The target is a PRD domain-containing protein from Peribacillus simplex.

Target sequence: MKAMLELNHKEVKQIILKSDDEEKCREILNRLQLFITENEMQPTDVQWLSLVSHVSAMVDRSVNGEVIQGFHASLFSEVSHASIEMAEKVCGWITRLHEDEKYLLSIHFENIKNNKQ

Starting antibody Fv, with the heavy chain (HC) and light chain (LC) each numbered sequentially: VH: DVQLQESGPSLVKPSQTLSLTCSVTGDSDLITILSWIRKFPGNRLEYMGYVTYFGKSGYNPSLKSRISITRDTSKNQYYLDLNSVTTEDTATYYCANVNLDYWGQGTLVTVSA VL: DIVLTQSPATLSVTPGNSVSLSCRASQSIDNRLHWYQQKSHESPRLLIKFASIRDSGIPSRFSGSGSGTDFTLSINSVETEDFGMYFCQQSYEELLTFGGGTKLEIK

Here is the predicted structure of the unmutated complex.
Amino acid sequence: MKAMLELNHKEVKQIILKSDDEEKCREILNRLQLFITENEMQPTDVQWLSLVSHVSAMVDRSVNGEVIQGFHASLFSEVSHASIEMAEKVCGWITRLHEDEKYLLSIHFENIKNNKQ
Amino acid sequence: DVQLQESGPSLVKPSQTLSLTCSVTGDSDLITILSWIRKFPGNRLEYMGYVTYFGKSGYNPSLKSRISITRDTSKNQYYLDLNSVTTEDTATYYCANVNLDYWGQGTLVTVSA
Amino acid sequence: DIVLTQSPATLSVTPGNSVSLSCRASQSIDNRLHWYQQKSHESPRLLIKFASIRDSGIPSRFSGSGSGTDFTLSINSVETEDFGMYFCQQSYEELLTFGGGTKLEIK
């Protein structure tokens, strides 16, 4: 678990190398790693890689000026307020994201939260 | 990068159930909500409904009594069942993500005696 | 349901000329209107999102405008690969709806 969270892990390094701005991607993923640790979250290896891949794509959209297509927020009514709030904080680290980004990201936090049922 | 692929019968008889599968390969994490859309002969598009990552489904009211959209997360597969079909259900069926920016290639289903 | 009405149903144009396609919503949908292109035997391709934002890789000759109920897709200097069907789609409600389409064909 802890070794996977480090950005030097093989699979995380591959995601960073493929990003459109490696330095910015690494900066944001460092913050994400600390955020996960500070909030005592325990993602599985698969959940962590999925989250890293998603956040890397958010950074790419920011760098390229791309915006996700819209959807209605009610599609995410099953996601807890806490998970949306965590997603909103992470989205706040990245400029020029559409307001709906928090809903897509919130799925990842909701999945991690459900590990503790 | 993600790929969506529809599969199932190309011919279904009236009154039967049309059953289709959408298989997701590649970066399946890009698919958080899966939608089904169909295109009728004459180029009209109809949004049929969706299933969310957590299993909630929503359907077009015109299909609500006949439609079921479900998922199997262990197989990265999504399913469309449309009951009691008629010739008016002849269409090309697509699966797509919530944003409708990733689409399958589509599969033509003909409903005929 | 939100009805999207596209006009004209068919638009004939000589390559090199510019055209505008209309989409009108039955109620205000703010800027939650998106445009798709579909060529024969292909899946729909997203062109414009949120009324005016081009999707990645879409040529600059495509532009969108409008808000509320009236929306326009403009194609400056139409190229031969642009011929096909064009659909608008709203994401204001959970139930997504599409316009009836405009066929862009060679004059």

Every structure and every effect on binding described here is predicted by computation, not measured.

The first mutant is HC I33V/N99L with LC E93K. HC Ile33 packs against target Leu75 and Phe76, HC Asn99 lies against Gln69 and Phe71, and LC Glu93 grazes His72. The mutant comes out behind in the prediction. HC Leu99 keeps a backbone hydrogen bond to Gln69 and adds Ile68, but the shorter HC Val33 loses Leu75. Contacts from HC residues 52, 54 and 56 to target Glu78 also lapse, which may outweigh the gain. The starting design remains the baseline.

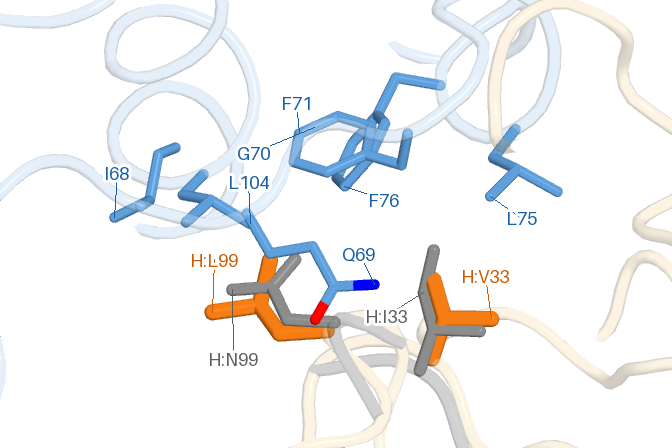
HC N99L and I33V near target Gln69, Phe71, Leu75 and Phe76, with old side chains gray, new ones orange and target residues blue. Dashes in these pictures mark polar contacts in a single prediction; a bond that most other predictions lack is treated as absent in the text.

LC F50T replaces a ring that covers target Val67, Gln69, Gly70 and His98. The swap is predicted to be neutral and is not kept. LC Thr50 only brushes Gln69, whose hydrogen bond passes from LC Tyr36 to LC His34, and LC Arg32 loses its links to target Phe71 and Asp100. The ring's contacts seem to matter less than their extent suggests.

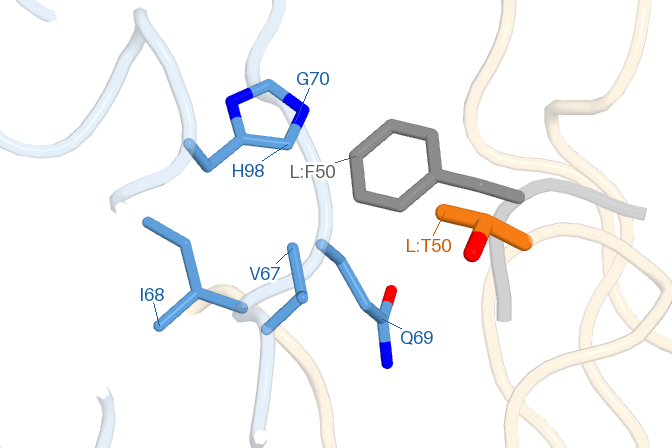
LC F50T with target Val67, Gln69, Gly70 and His98.

HC T52N alters a threonine that hydrogen-bonds to target Glu78. Computed binding goes down. HC Asn52 makes only marginal contact with Leu75 and Glu78, and nearby HC Lys56 loses hydrogen bonds to Ser77 and Glu78. Although also polar, asparagine probably presents its bonding groups in the wrong place.

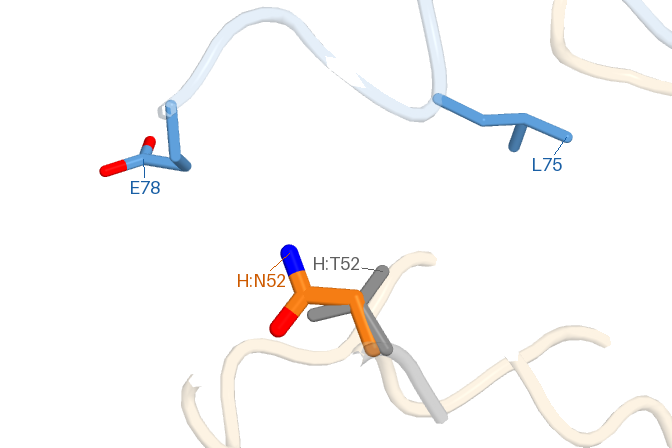
HC T52N with target Leu75 and Glu78.

In LC F50Y/S91L/E94F, the original LC Phe50 covers the target loop around Gln69, LC Ser91 hydrogen-bonds to the Gly70 backbone, and LC Glu94 bonds to Ser74 while touching Leu75. The combination is predicted to be strongly deleterious, and no reliable complex emerges. Replacing two hydrogen-bonding side chains with bulky nonpolar ones is a plausible cause, but the swaps cannot be separated.

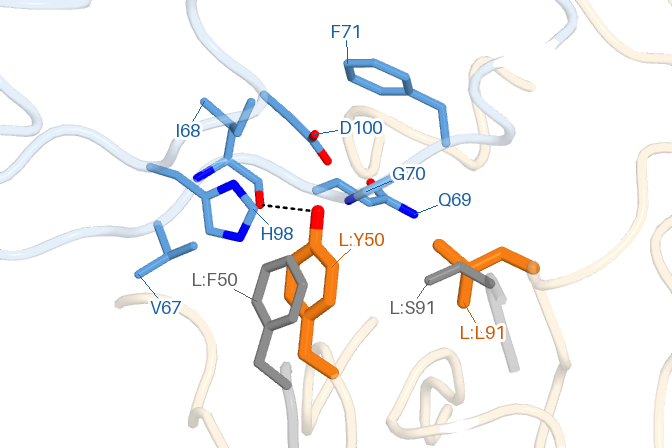
LC F50Y and S91L near target Val67, Gln69, Gly70 and Phe71.

LC I53T changes an isoleucine that rests on target Val67. This mutant comes out ahead in the prediction and becomes the baseline. LC Thr53 has no persistent target contact. Elsewhere, HC Thr32 gains Phe76 and Leu104 and HC Asn99 pairs backbone to backbone with Gln69, while HC Val98 loses Phe71 and HC Lys56 loosens from Ser77 and Glu78. The benefit looks indirect, perhaps because releasing Val67 lets the HC settle differently.

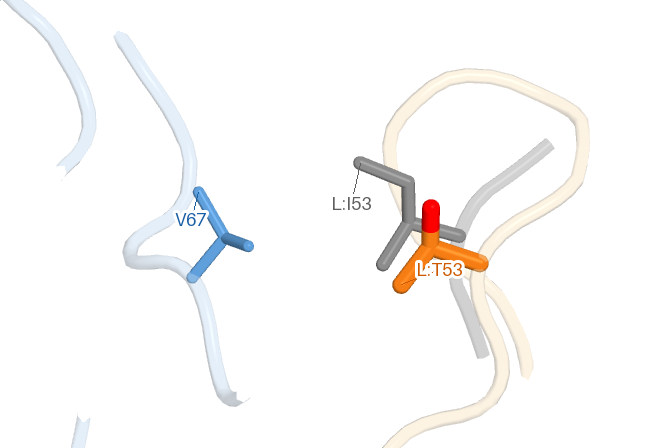
LC I53T with target Val67.

HC V98Y enlarges a residue that now only skims target Gln69. The swap is predicted to be deleterious. HC Tyr98 reaches Phe71 and Leu75, and the LC gains contacts with His72, but HC Thr32 leaves Phe76 and Leu104 and the backbone pairing with Gln69 disappears. With these neighbours, the ring seems to be accommodated at the expense of the recent gains.

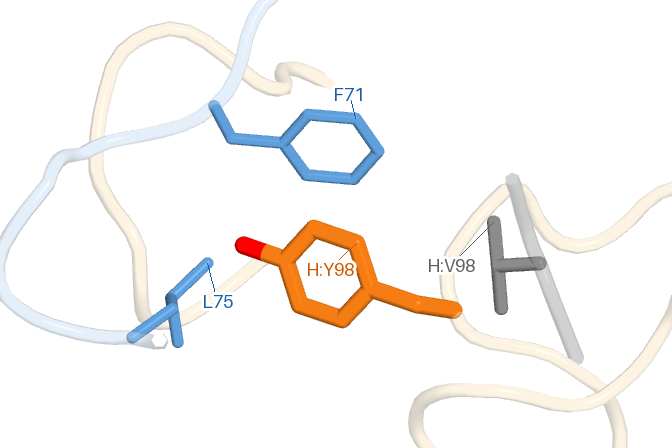
HC V98Y with target Phe71 and Leu75, the old binder laid onto the new pose.

The next mutant joins HC S28T/N99L to LC E93Q. HC Ser28 hydrogen-bonds to target Leu49 and Ser50, HC Asn99 bonds to the Gln69 and Gly70 backbone and touches Phe71, and LC Glu93 lies at the edge of His72. Computed binding goes down sharply. HC Thr28 makes no lasting contact, HC Leu99 retains only Phe71, and HC Thr32 loses Phe76. Hydrogen bonds are given up at two sites without new packing, which probably accounts for the drop.

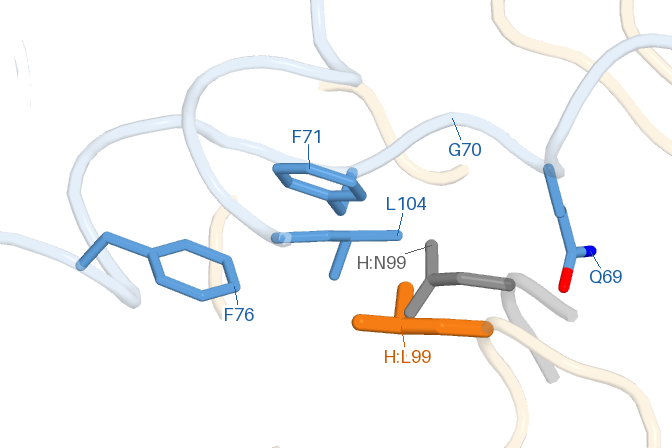
HC N99L with target Gln69, Gly70 and Phe71.

HC T52R lengthens a side chain that, in this baseline, packs against target Leu75. The mutant falls far behind in the prediction. HC Arg52 hydrogen-bonds to Ser77 and the Ser74 backbone and lies along Leu75 and Glu78. However, HC Thr32 loses Phe76, HC Leu100 loses Ile68, and the Gln69 backbone pairing goes. Arginine appears to suit the local site while disturbing the rest of this particular interface.

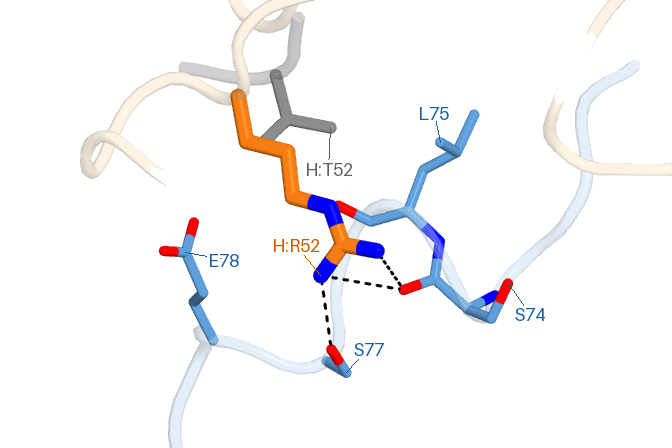
HC T52R with target Ser74, Leu75, Ser77 and Glu78.

HC L30I/L100G is combined with LC F50Y. HC Leu30 contacts target Ile107 and His108, HC Leu100 contacts Ile68, and LC Phe50 spans Val67 to Gly70 plus His98. The predicted effect is severely deleterious, with no dependable binding geometry. Glycine removes a nonpolar side chain and may make CDR-H3 too flexible. LC F50Y also appeared in the earlier mutant that gave no reliable complex, though it is never tested alone.

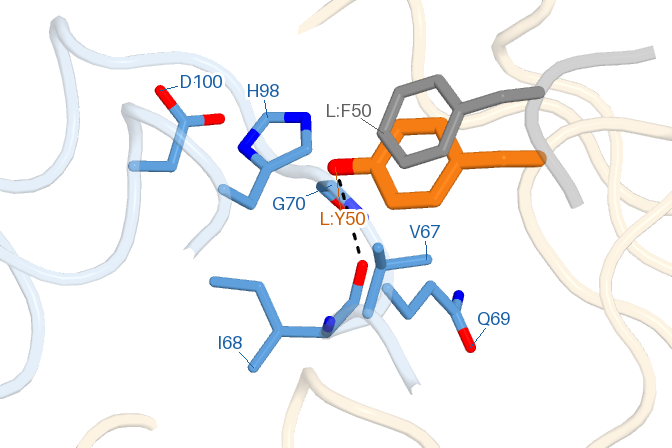
LC F50Y with target Val67, Ile68, Gln69, Gly70 and His98.

HC L30V/Y50L/Y53D alters HC Leu30, on target Ile107 and His108; HC Tyr50, on Leu75; and HC Tyr53, which packs against Ile107 and hydrogen-bonds to Asn111. Computed binding drops steeply, and the Fv cannot be placed with confidence. All three side chains shrink, and aspartate would bring a charge to nonpolar Ile107, so the loss may be cumulative.

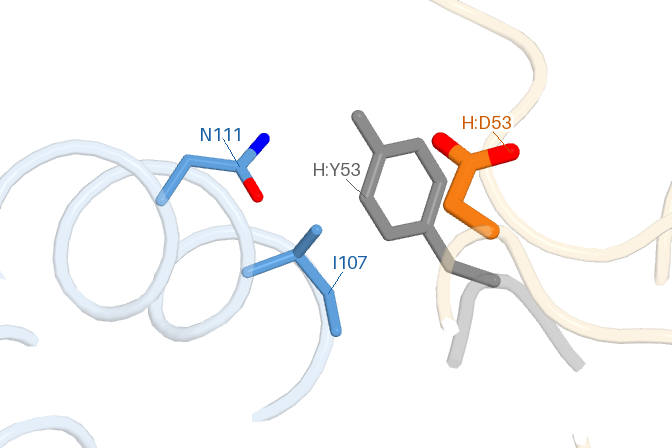
HC Y53D with target Ile107 and Asn111, the mutant laid onto the earlier design's pose.

HC T52Y/G55N with LC F50V changes the threonine on target Leu75, a glycine just reaching Glu78, and the ring over the Gln69 loop. This mutant comes out well behind in the prediction and has no trustworthy pose. Since threonine was tolerated at LC 50, crowding or strain from the two CDR-H2 swaps is the likelier cause, but there are no contacts to confirm it.

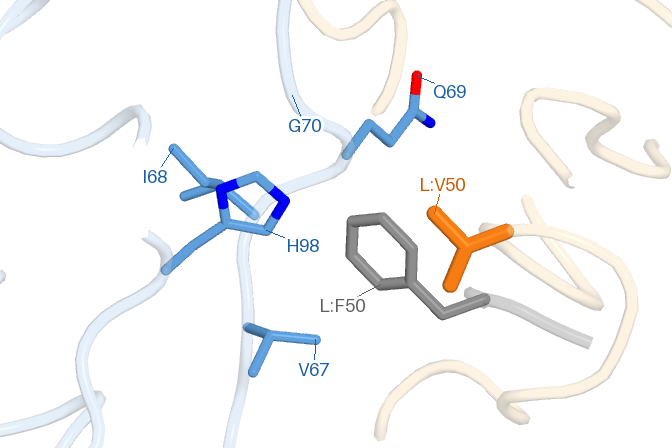
LC F50V with target Val67, Gln69, Gly70 and His98.

LC Q89T/E93S/E94Q lies wholly in CDR-L3, where Gln89 hydrogen-bonds to target Gln69, Glu93 grazes target His72, and Glu94 bonds to target Ser74 beside Leu75. The set is predicted to be highly deleterious. LC Thr89 no longer engages the target, LC Ser93 stays peripheral, and LC Gln94 keeps Leu75 but not the Ser74 bond. The lost hydrogen bonds are a likely reason, with carboxylate perhaps the better acceptor for the serine hydroxyl.

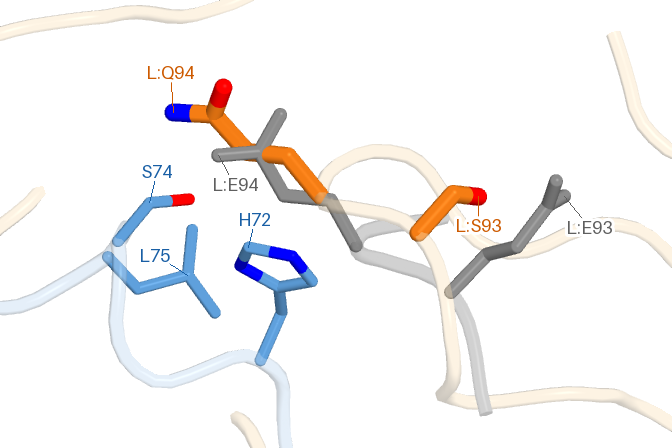
LC E94Q and E93S with target His72, Ser74 and Leu75.

In HC D27W/L30Y/F54A, HC Asp27 starts at the fringe of target Ser53, HC Leu30 on Ile107 and His108, and HC Phe54 amid Glu78, Val79, Ile107 and Glu110. Computed binding goes down by a wide margin. HC Trp27 finds Val46 and HC Tyr30 keeps His108, but HC Ala54 loses contact and HC Tyr53 no longer bonds to Asn111. Emptying the space that the ring filled between loop and helix is probably a major cost.

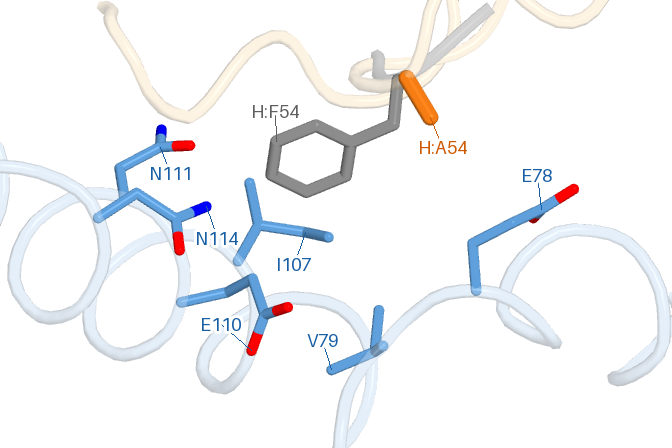
HC F54A with target Glu78, Val79, Ile107 and Glu110.

HC I33V/T52R/N99L brings together swaps seen separately before. HC Ile33 touches target Leu75 and Phe76, HC Thr52 touches Leu75, and HC Asn99 bonds to the Gln69 and Gly70 backbone beside Phe71. The combination is predicted to be beneficial and becomes the baseline. The binder shifts on the target: HC Arg52 bonds to Ser74 and Ser77, HC Val33 holds Leu75, HC Leu99 lies across Gln69, Gly70 and Phe71, and HC Val98 gains Phe71 and Leu75. Arginine alone fared poorly despite the same hydrogen bonds, so one or both accompanying swaps presumably allow a pose that can accommodate it.

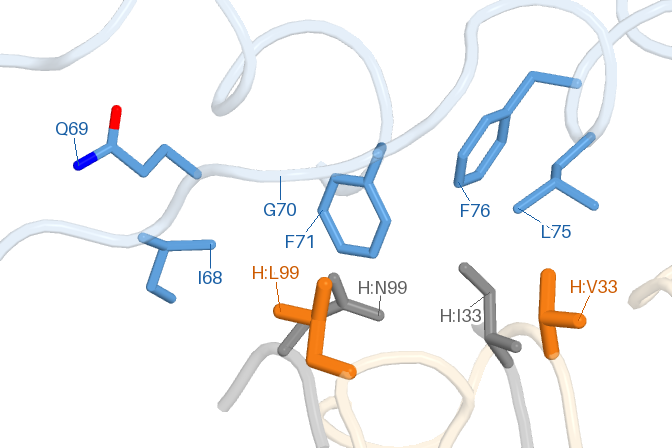
HC N99L and I33V with target Gln69, Gly70, Phe71 and Leu75.

HC T32V/V98Y is paired with LC E93K. HC Thr32 touches target Leu104, HC Val98 touches Phe71 and Leu75, and LC Glu93 remains marginal to His72. Computed binding goes up, and all three swaps enter the baseline. HC Val32 nestles among Phe71, Phe76, Leu104 and Ile107, HC Tyr98 covers Phe71, His72 and Leu75, and LC Lys93 stays peripheral. A methyl in place of a hydroxyl should suit this nonpolar patch. Unlike before, tyrosine at HC 98 coexists with good packing at HC 32, although no single swap can be credited.

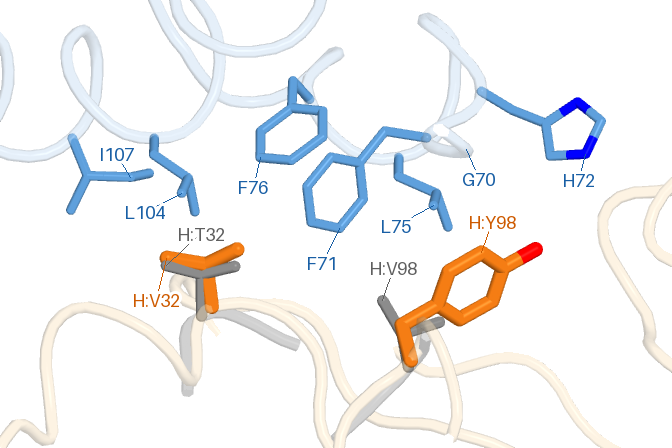
HC T32V and V98Y with target Phe71, His72, Leu75, Phe76, Leu104 and Ile107.

HC D29T/L30Y/V33Y changes an aspartate that hydrogen-bonds to target Ser50 and His108, a leucine loosely near Arg61, Ile68 and Leu104, and the valine on Leu75. The mutant lands far behind in the prediction. HC Thr29 touches His54 but makes neither bond, and HC Tyr30 merely brushes Arg61. HC Tyr33 bonds to the Leu75 backbone and reaches Phe76, apparently too little to offset the lost aspartate bonds and the departure of HC Leu99 from Gln69.

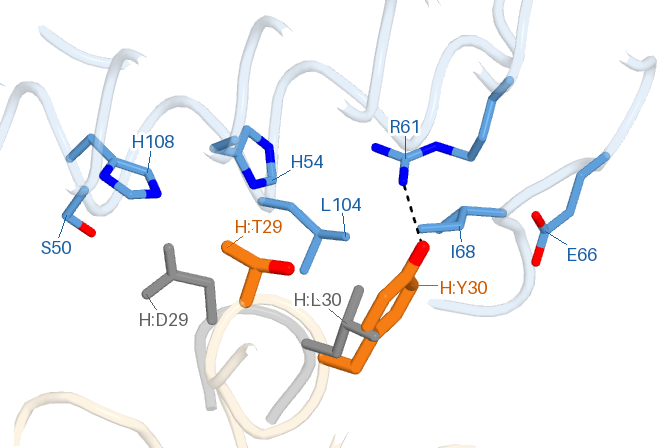
HC D29T and L30Y near target Ser50, His54, Arg61 and His108.

HC V33I/R52T/L99P restores two starting residues and introduces a proline. HC Val33 sits on target Leu75, HC Arg52 bonds to Ser74 and Ser77, and HC Leu99 covers Gln69 to Phe71. Computed binding goes down substantially. HC Thr52 loses the arginine's bonds, while HC Pro99 keeps Gln69 and Phe71. HC Ile33 spreads onto Phe71 and Phe76 as HC Val32 loses them, suggesting that the two compete for the same space.

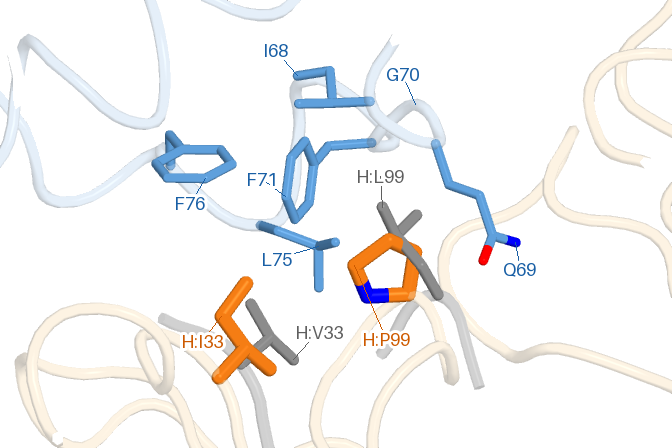
HC L99P and V33I with target Gln69, Phe71, Leu75 and Phe76.

The best design therefore carries HC T32V/I33V/T52R/V98Y/N99L and LC I53T/E93K. It comes out far ahead of the start in the prediction, with a confidently modelled interface.

Final sequence: VH: DVQLQESGPSLVKPSQTLSLTCSVTGDSDLIVVLSWIRKFPGNRLEYMGYVRYFGKSGYNPSLKSRISITRDTSKNQYYLDLNSVTTEDTATYYCANYLLDYWGQGTLVTVSA VL: DIVLTQSPATLSVTPGNSVSLSCRASQSIDNRLHWYQQKSHESPRLLIKFASTRDSGIPSRFSGSGSGTDFTLSINSVETEDFGMYFCQQSYKELLTFGGGTKLEIK

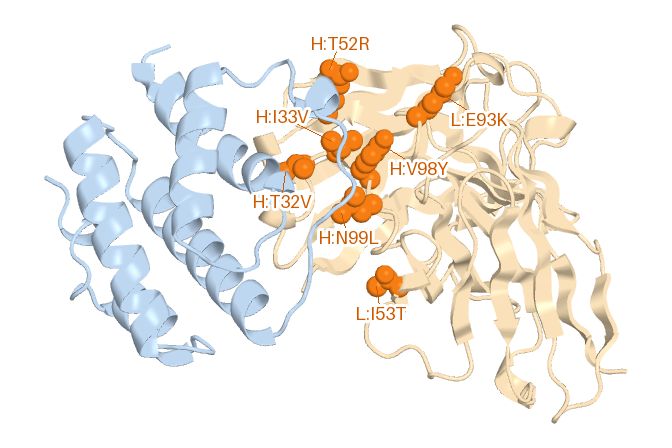
The final complex, with the target pale blue, the binder pale orange and side chains that differ from the start as orange spheres.

For this target, the predictions favor close nonpolar packing on Phe71, Leu75, Phe76, Leu104 and Ile107. Small branched side chains at HC 32 and 33, tyrosine at HC 98 and leucine at HC 99 supply it together. Aromatic rings are retained at HC 50 against Leu75, HC 53 against Ile107 and Asn111, and HC 54 between Val79 and Ile107. Around this core, the preferred polar partners are HC Asp29 for Ser50 and His108, HC Arg52 for Ser77 and the Ser74 backbone, and LC Glu94 for Ser74. Threonine is favored over isoleucine at LC 53, and LC 50 tolerates threonine in place of its ring.

The predictions argue against combinations that shrink the CDR-H2 rings, strip hydrogen-bonding groups from HC 29 or CDR-L3, or put glycine or proline into CDR-H3, although these changes were only tried alongside others. They also argue against adding HC Arg52 or HC Tyr98 in isolation. Each makes new contacts yet lowers computed binding alone, and each appears in an improved design only when neighbouring side chains change with it.